Scientist: The target is a PhnB-like domain-containing protein from Listeria.

Target sequence: MIQATVPYFTFDGEATEALDFYKKVFQAEITQMRYFHELEGFSGDKKQGKRILHARLTKDEKDLFYFSDTLEGETDAGNRLALAVNFSSEADFVHAFVLLSKTGTVEIPIQNTFWGAKYAKVIDHYSIDWHLNLENESTTKV

Starting minibinder: QTAEAVIKEYTQRYAKKFSDEIFDKMAVAIMDIYGDMMKKSKNGVVDADEFKARVDEVMVILEEDARENQ

Structure prediction before any mutation:
């Protein structure tokens, strides 16, 4: 049995800023934040030590996303994967759209779907591709 | 013209004109007004004219705050 899958974001030194951004977008909580310098035996420089080893954003007792930085090497967002976020709150849906759209690119503005939900698509300034869906609780959750 | 088109227009217009702090206040106002109107709507249609009017009442205050904090 799979208990959960959690998107894991890997940045090249941007994770702290990204955590603060997504905390606001999703009105979430940082429930864990660990730096590389906290590792026993860490031998990197101060800049590497301040990079995020592991962090978590949580909302309503569920982990939304995990975050880390690399110590070395570039990261690439790619275009094969996007994140679908299903909102049950109309207010939360619009709030996320507004904050993601501020510095991102609106690919598809908020529109009605043919099945009566609302949808938007935004690529944010970290190049993350977001599919935002507003569904009611009467839809099948699986 | 839809309420959702108004949201996109205001987001784009003020993204560079407001500080992050004041923009966040606008986002909260839009969230509160849109959420309330959606909850009271039938069929998920928010009246664009009423939505814009309610948002504009808040925008007067936020634009004043933006001038004072420049």

Colleague: All structures and binding effects here are computed, not measured.

Scientist: What does G35A, in the binder's second helix, do?

Colleague: It scores far below the starting design, which remains our template. Glycine only grazes target E90 and A91, while alanine presses against both. There may be too little room for even a methyl group.

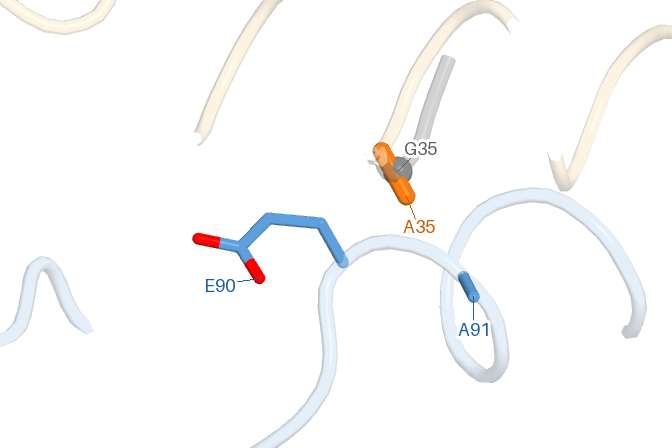
G35A beside target E90 and A91, with the old residue gray, the new one orange and the target's residues blue. Only one of the repeated predictions is pictured each time, with dashes for its possible hydrogen bonds; the text counts only contacts that most of the models share.

Scientist: And K8V, in the first helix?

Colleague: Predicted affinity is higher, so V8 enters the template. Lysine lies against target V106, whereas valine meets F97. These nonpolar neighbors probably suit a hydrophobic side chain better than a charged one.

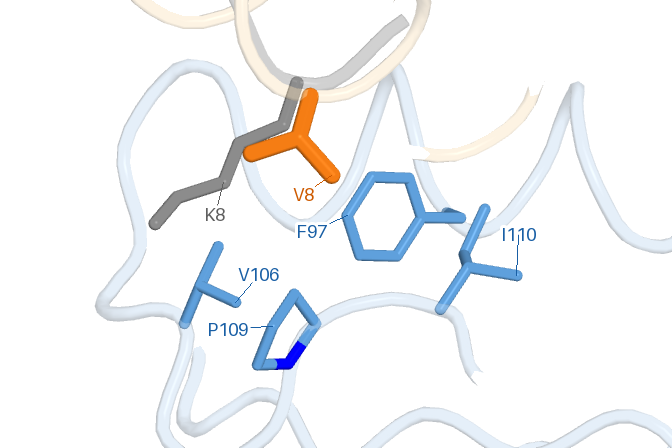
K8V with target F97, V106, P109 and I110.

Scientist: What about D24T, in the second helix?

Colleague: That is expected to hurt badly, so D24 stays. Aspartate forms a salt bridge with target K24, which neutral threonine cannot do. That loss may be the cause, but the variant has no reliably predicted placement.

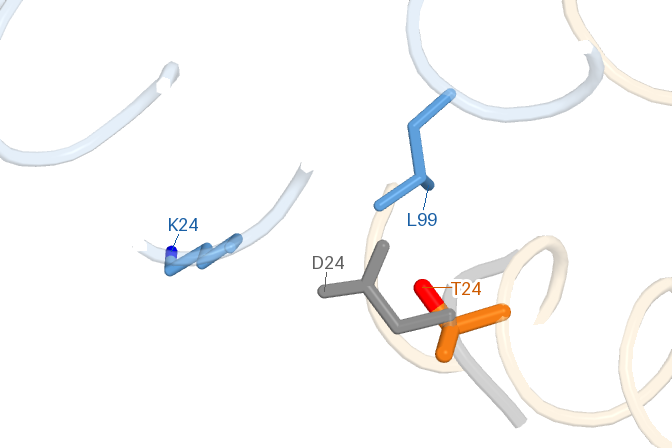
D24T with target K24 and L99.

Scientist: How does M31G fare, further along that helix?

Colleague: It greatly outperforms the template in silico and is carried forward. Methionine rests on target A91 and H95, while glycine just brushes those two and V94. Removing bulk may let the helix settle more comfortably against the target.

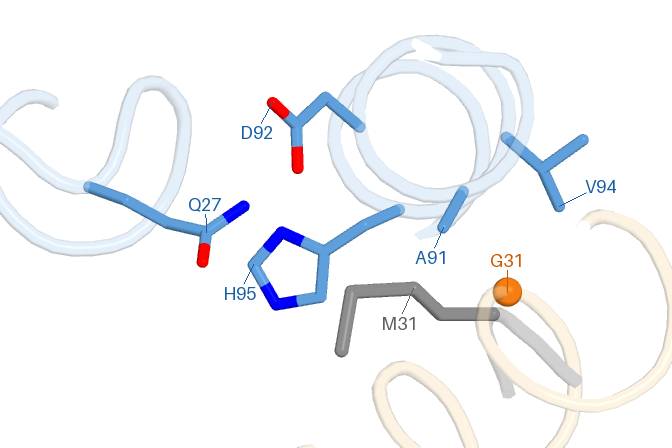
M31G with target Q27, A91, D92, V94 and H95.

Scientist: Suppose T11L in the first helix comes with F23V in the second?

Colleague: Predicted affinity is much lower, and neither is kept. Leucine retains threonine's contacts with target V98 and S101. The phenylalanine spans target V98, L99 and K102, but valine reaches only K102. Lost hydrophobic packing is a plausible cause, though the changes aren't separated.

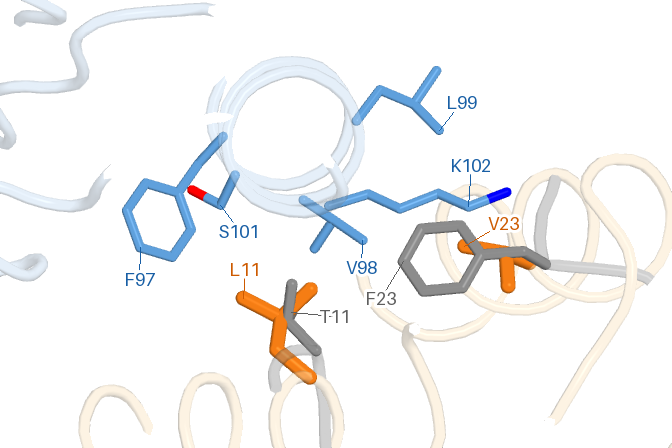
T11L and F23V with target F97, V98, L99, S101 and K102.

Scientist: What happens with D32S, in the second helix?

Colleague: It scores about level with the template, which keeps D32. Both side chains only skim target A91, so the charge seems to matter little.

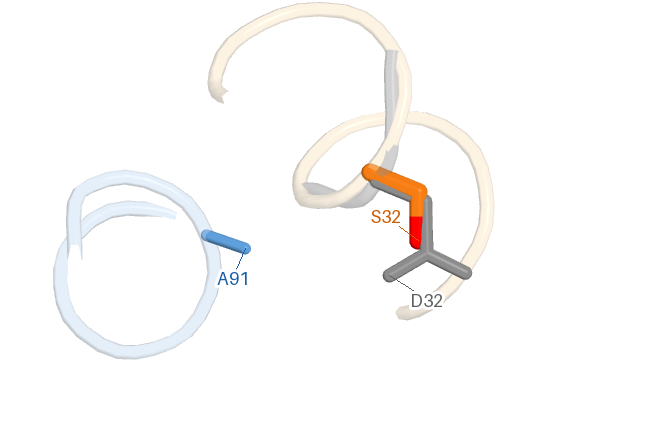
D32S beside target A91.

Scientist: And A15G, in the first helix?

Colleague: Predicted affinity hardly moves, and A15 stays. Alanine sits against target K102 and glycine nearly loses that contact, suggesting that the methyl contributes little.

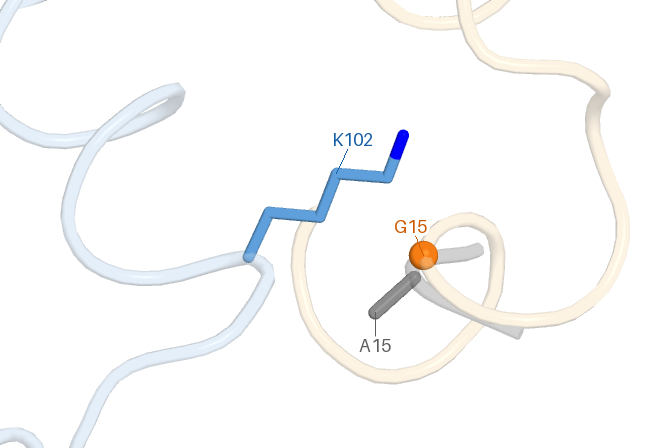
A15G beside target K102.

Scientist: What does D20E do in the second helix?

Colleague: It is expected to make little difference and isn't adopted. Aspartate pairs with target K102, while the longer glutamate pairs with target K24. One salt bridge apparently substitutes for the other.

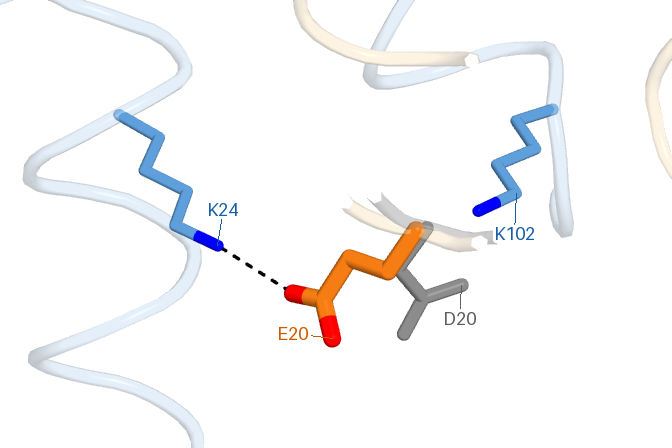
D20E with target K24 and K102.

Scientist: How about D32L?

Colleague: The variant roughly ties with the template, which stands. Leucine makes as little contact with target A91 as aspartate does, so its hydrophobic surface probably goes unused.

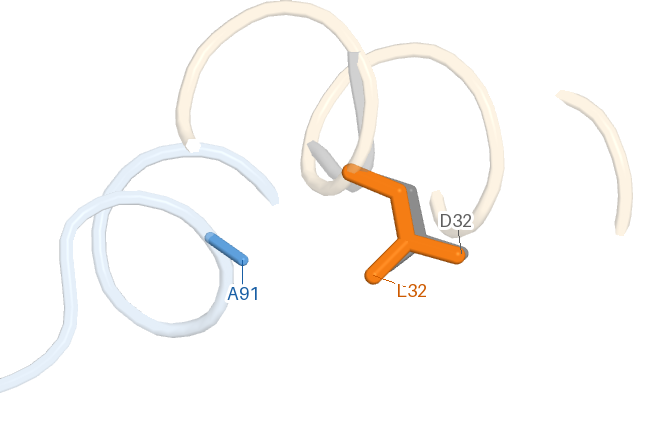
D32L beside target A91.

Scientist: And F23L with A27E, both in the second helix?

Colleague: The pair underperforms severely in silico and is dropped. Its position on the target is uncertain, so I can't describe new contacts. In the template, both residues cover target V98 and L99. Losing the ring or putting a charge against that nonpolar patch could each be costly.

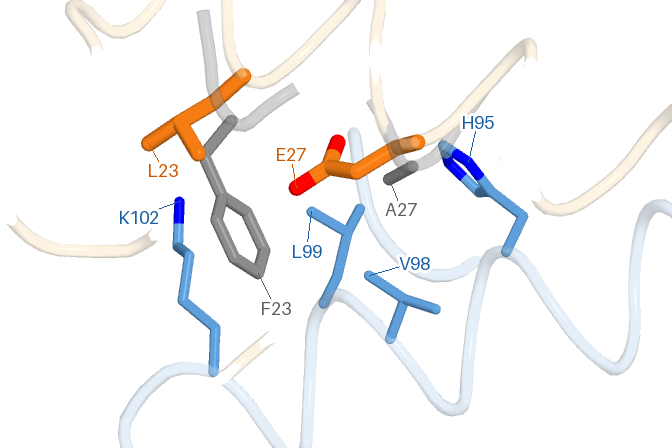
A27E and F23L with target H95, V98, L99 and K102.

Scientist: What about E4D, in the first helix, together with A27S?

Colleague: That scores far below the template, so neither stays. Aspartate preserves glutamate's contact with target I110 and its salt bridge to K118. Serine still meets target V98 and L99 and adds hydrogen bonds to H95, including its backbone. The contacts don't explain the drop, and either change could be responsible.

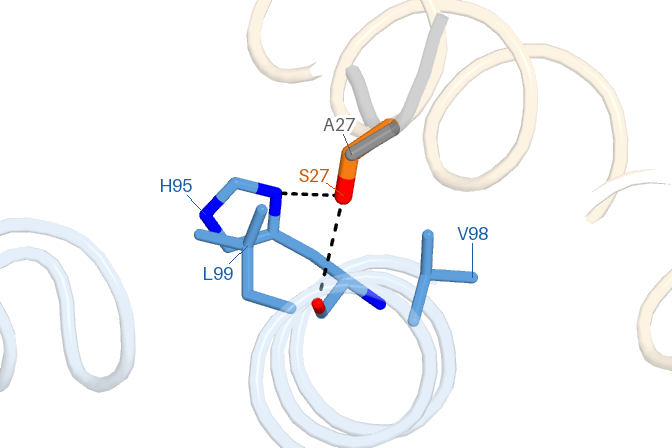
A27S with target H95, V98 and L99.

Scientist: How do V8L and G31A do together?

Colleague: They are expected to help, and both join the template. Leucine keeps target F97 and also reaches V106. Alanine nestles against target A91, V94 and H95, which glycine scarcely meets. Binder D24 also gains packing against target K24. A snugger fit seems likely, but neither change can take the credit alone.

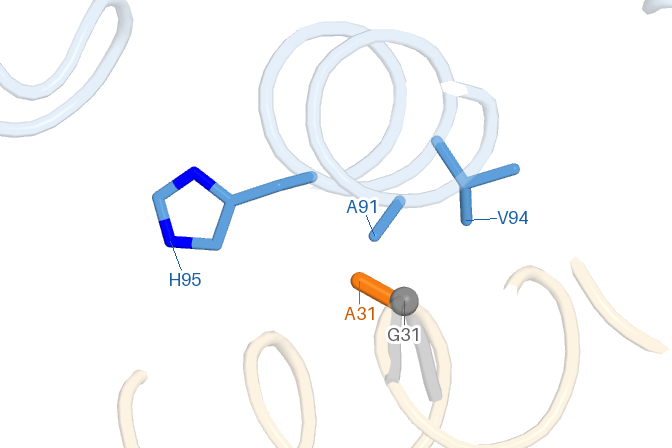
G31A with target A91, V94 and H95.

Scientist: What if D32R reverses the charge at 32?

Colleague: Predicted affinity is about the same, so D32 remains. Arginine, like aspartate, only grazes target A91. Binder D24 and Y34 lose their packing against target K24 and K118, respectively, at no evident cost.

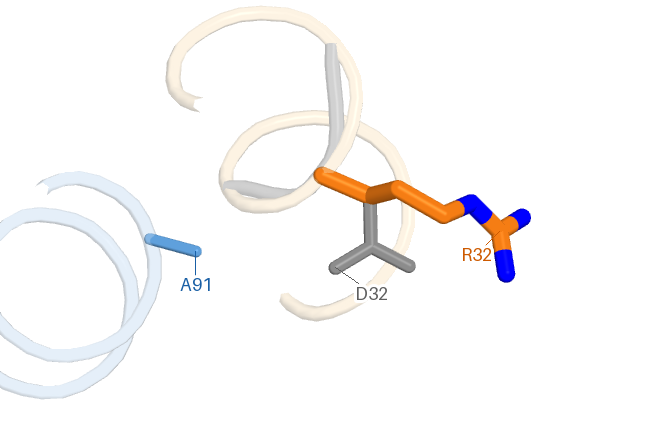
D32R beside target A91.

Scientist: And Y34V, in the second helix?

Colleague: It scores below the template, which keeps Y34. Tyrosine lies across target E90, V94 and K118, and valine misses K118. Packing also disappears between binder D24 and target K24, binder A31 and target V94, and binder M38 and target K118. The large ring may help seat the whole helix.

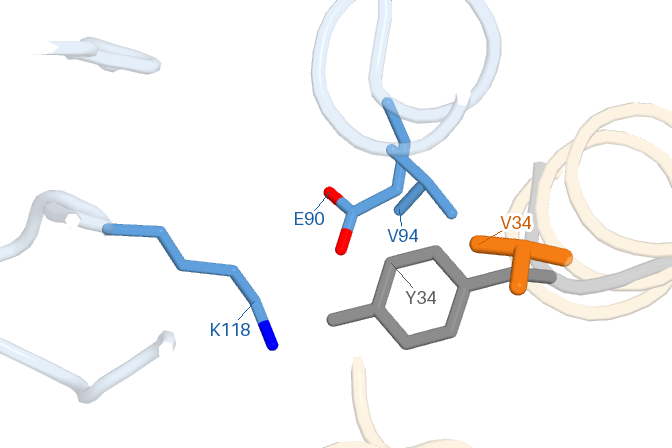
Y34V with target E90, V94 and K118.

Scientist: What does A31S do?

Colleague: It performs much like the template in silico, and A31 stays. Serine meets the same target residues, A91, V94 and H95, although binder D24 loses its packing against target K24. The site appears to accept a small polar group.

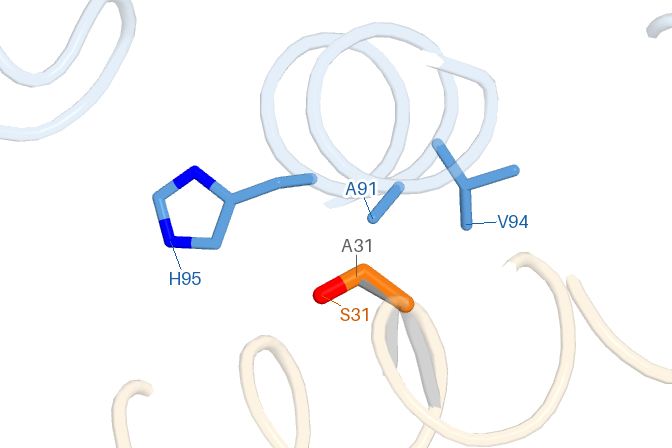
A31S with target A91, V94 and H95.

Scientist: How about A15Q with A31F?

Colleague: Predicted affinity is far lower, and both are discarded. No dependable pose emerges. The template's A15 touches target K102, while its A31 sits against target A91, V94 and H95. Crowding by phenylalanine would fit the earlier gain from removing methionine, but glutamine may contribute too.

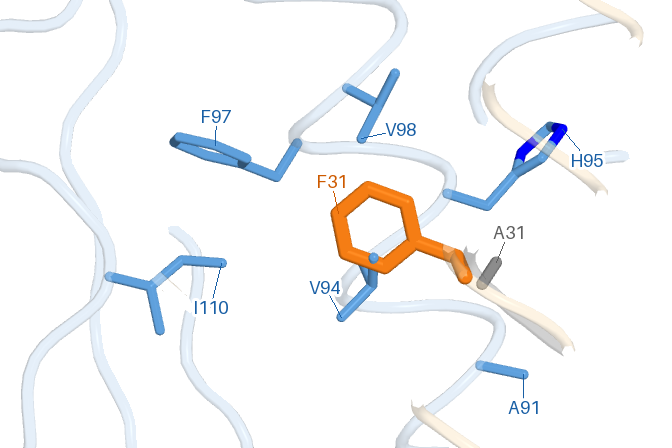
A31F, with the variant laid onto the template's pose, beside target A91, V94, H95, F97, V98 and I110.

Scientist: And A27T?

Colleague: It scores about even and isn't adopted. Threonine keeps alanine's contacts with target V98 and L99 and adds H95, while binder L8 loses target V106. Those effects may cancel. A hydroxyl thus seems tolerable at 27, which cautions against blaming serine's polarity for the result of E4D with A27S.

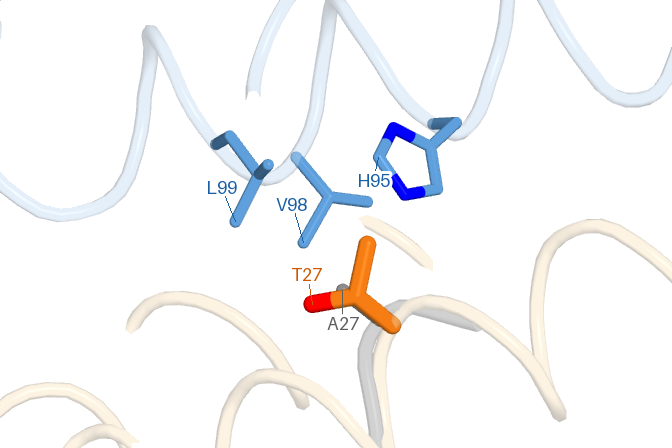
A27T with target H95, V98 and L99.

Scientist: Which design comes out best overall?

Colleague: The template carrying K8L and M31A relative to the start. Its predicted affinity is far higher than the starting design's, and its interface is modelled with confidence.

Final sequence: QTAEAVILEYTQRYAKKFSDEIFDKMAVAIADIYGDMMKKSKNGVVDADEFKARVDEVMVILEEDARENQ

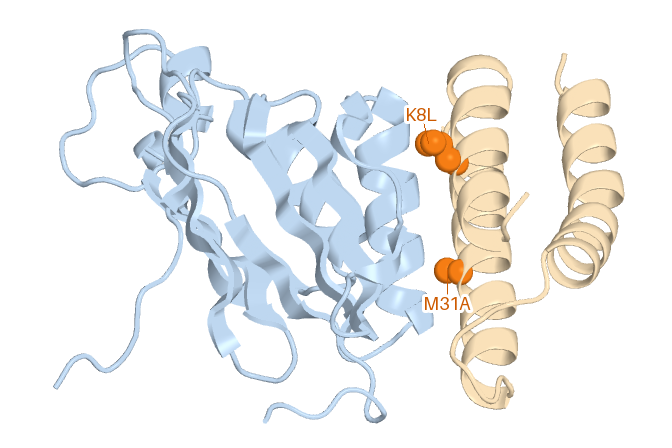
The final complex, with the target pale blue, the binder pale orange and the changed side chains, L8 and A31, as orange spheres.

Scientist: So what does this target want from a binder?

Colleague: The predictions favor hydrophobic coverage with side chains sized to the available space. On the binder's first helix, that means a nonpolar residue at 8, with leucine reaching target F97 and V106. On the second, they favor large rings at 23, over target V98 and L99, and at 34, over E90, V94 and K118, though the evidence at 23 comes only from paired changes. Small residues suit the close approaches: alanine or threonine at 27, alanine, serine or glycine at 31, and glycine at 35.

Around that core, the favored design pairs acidic residues at 4, 20 and 24 with target K118, K102 and K24, with the clearest support for binder D24. Position 32 tolerates varied chemistry, and 15 can lose its methyl. The predictions argue against bulk at 31, even alanine at 35, shrinking the rings, removing the acid at 24 and, less certainly, placing a charge at 27.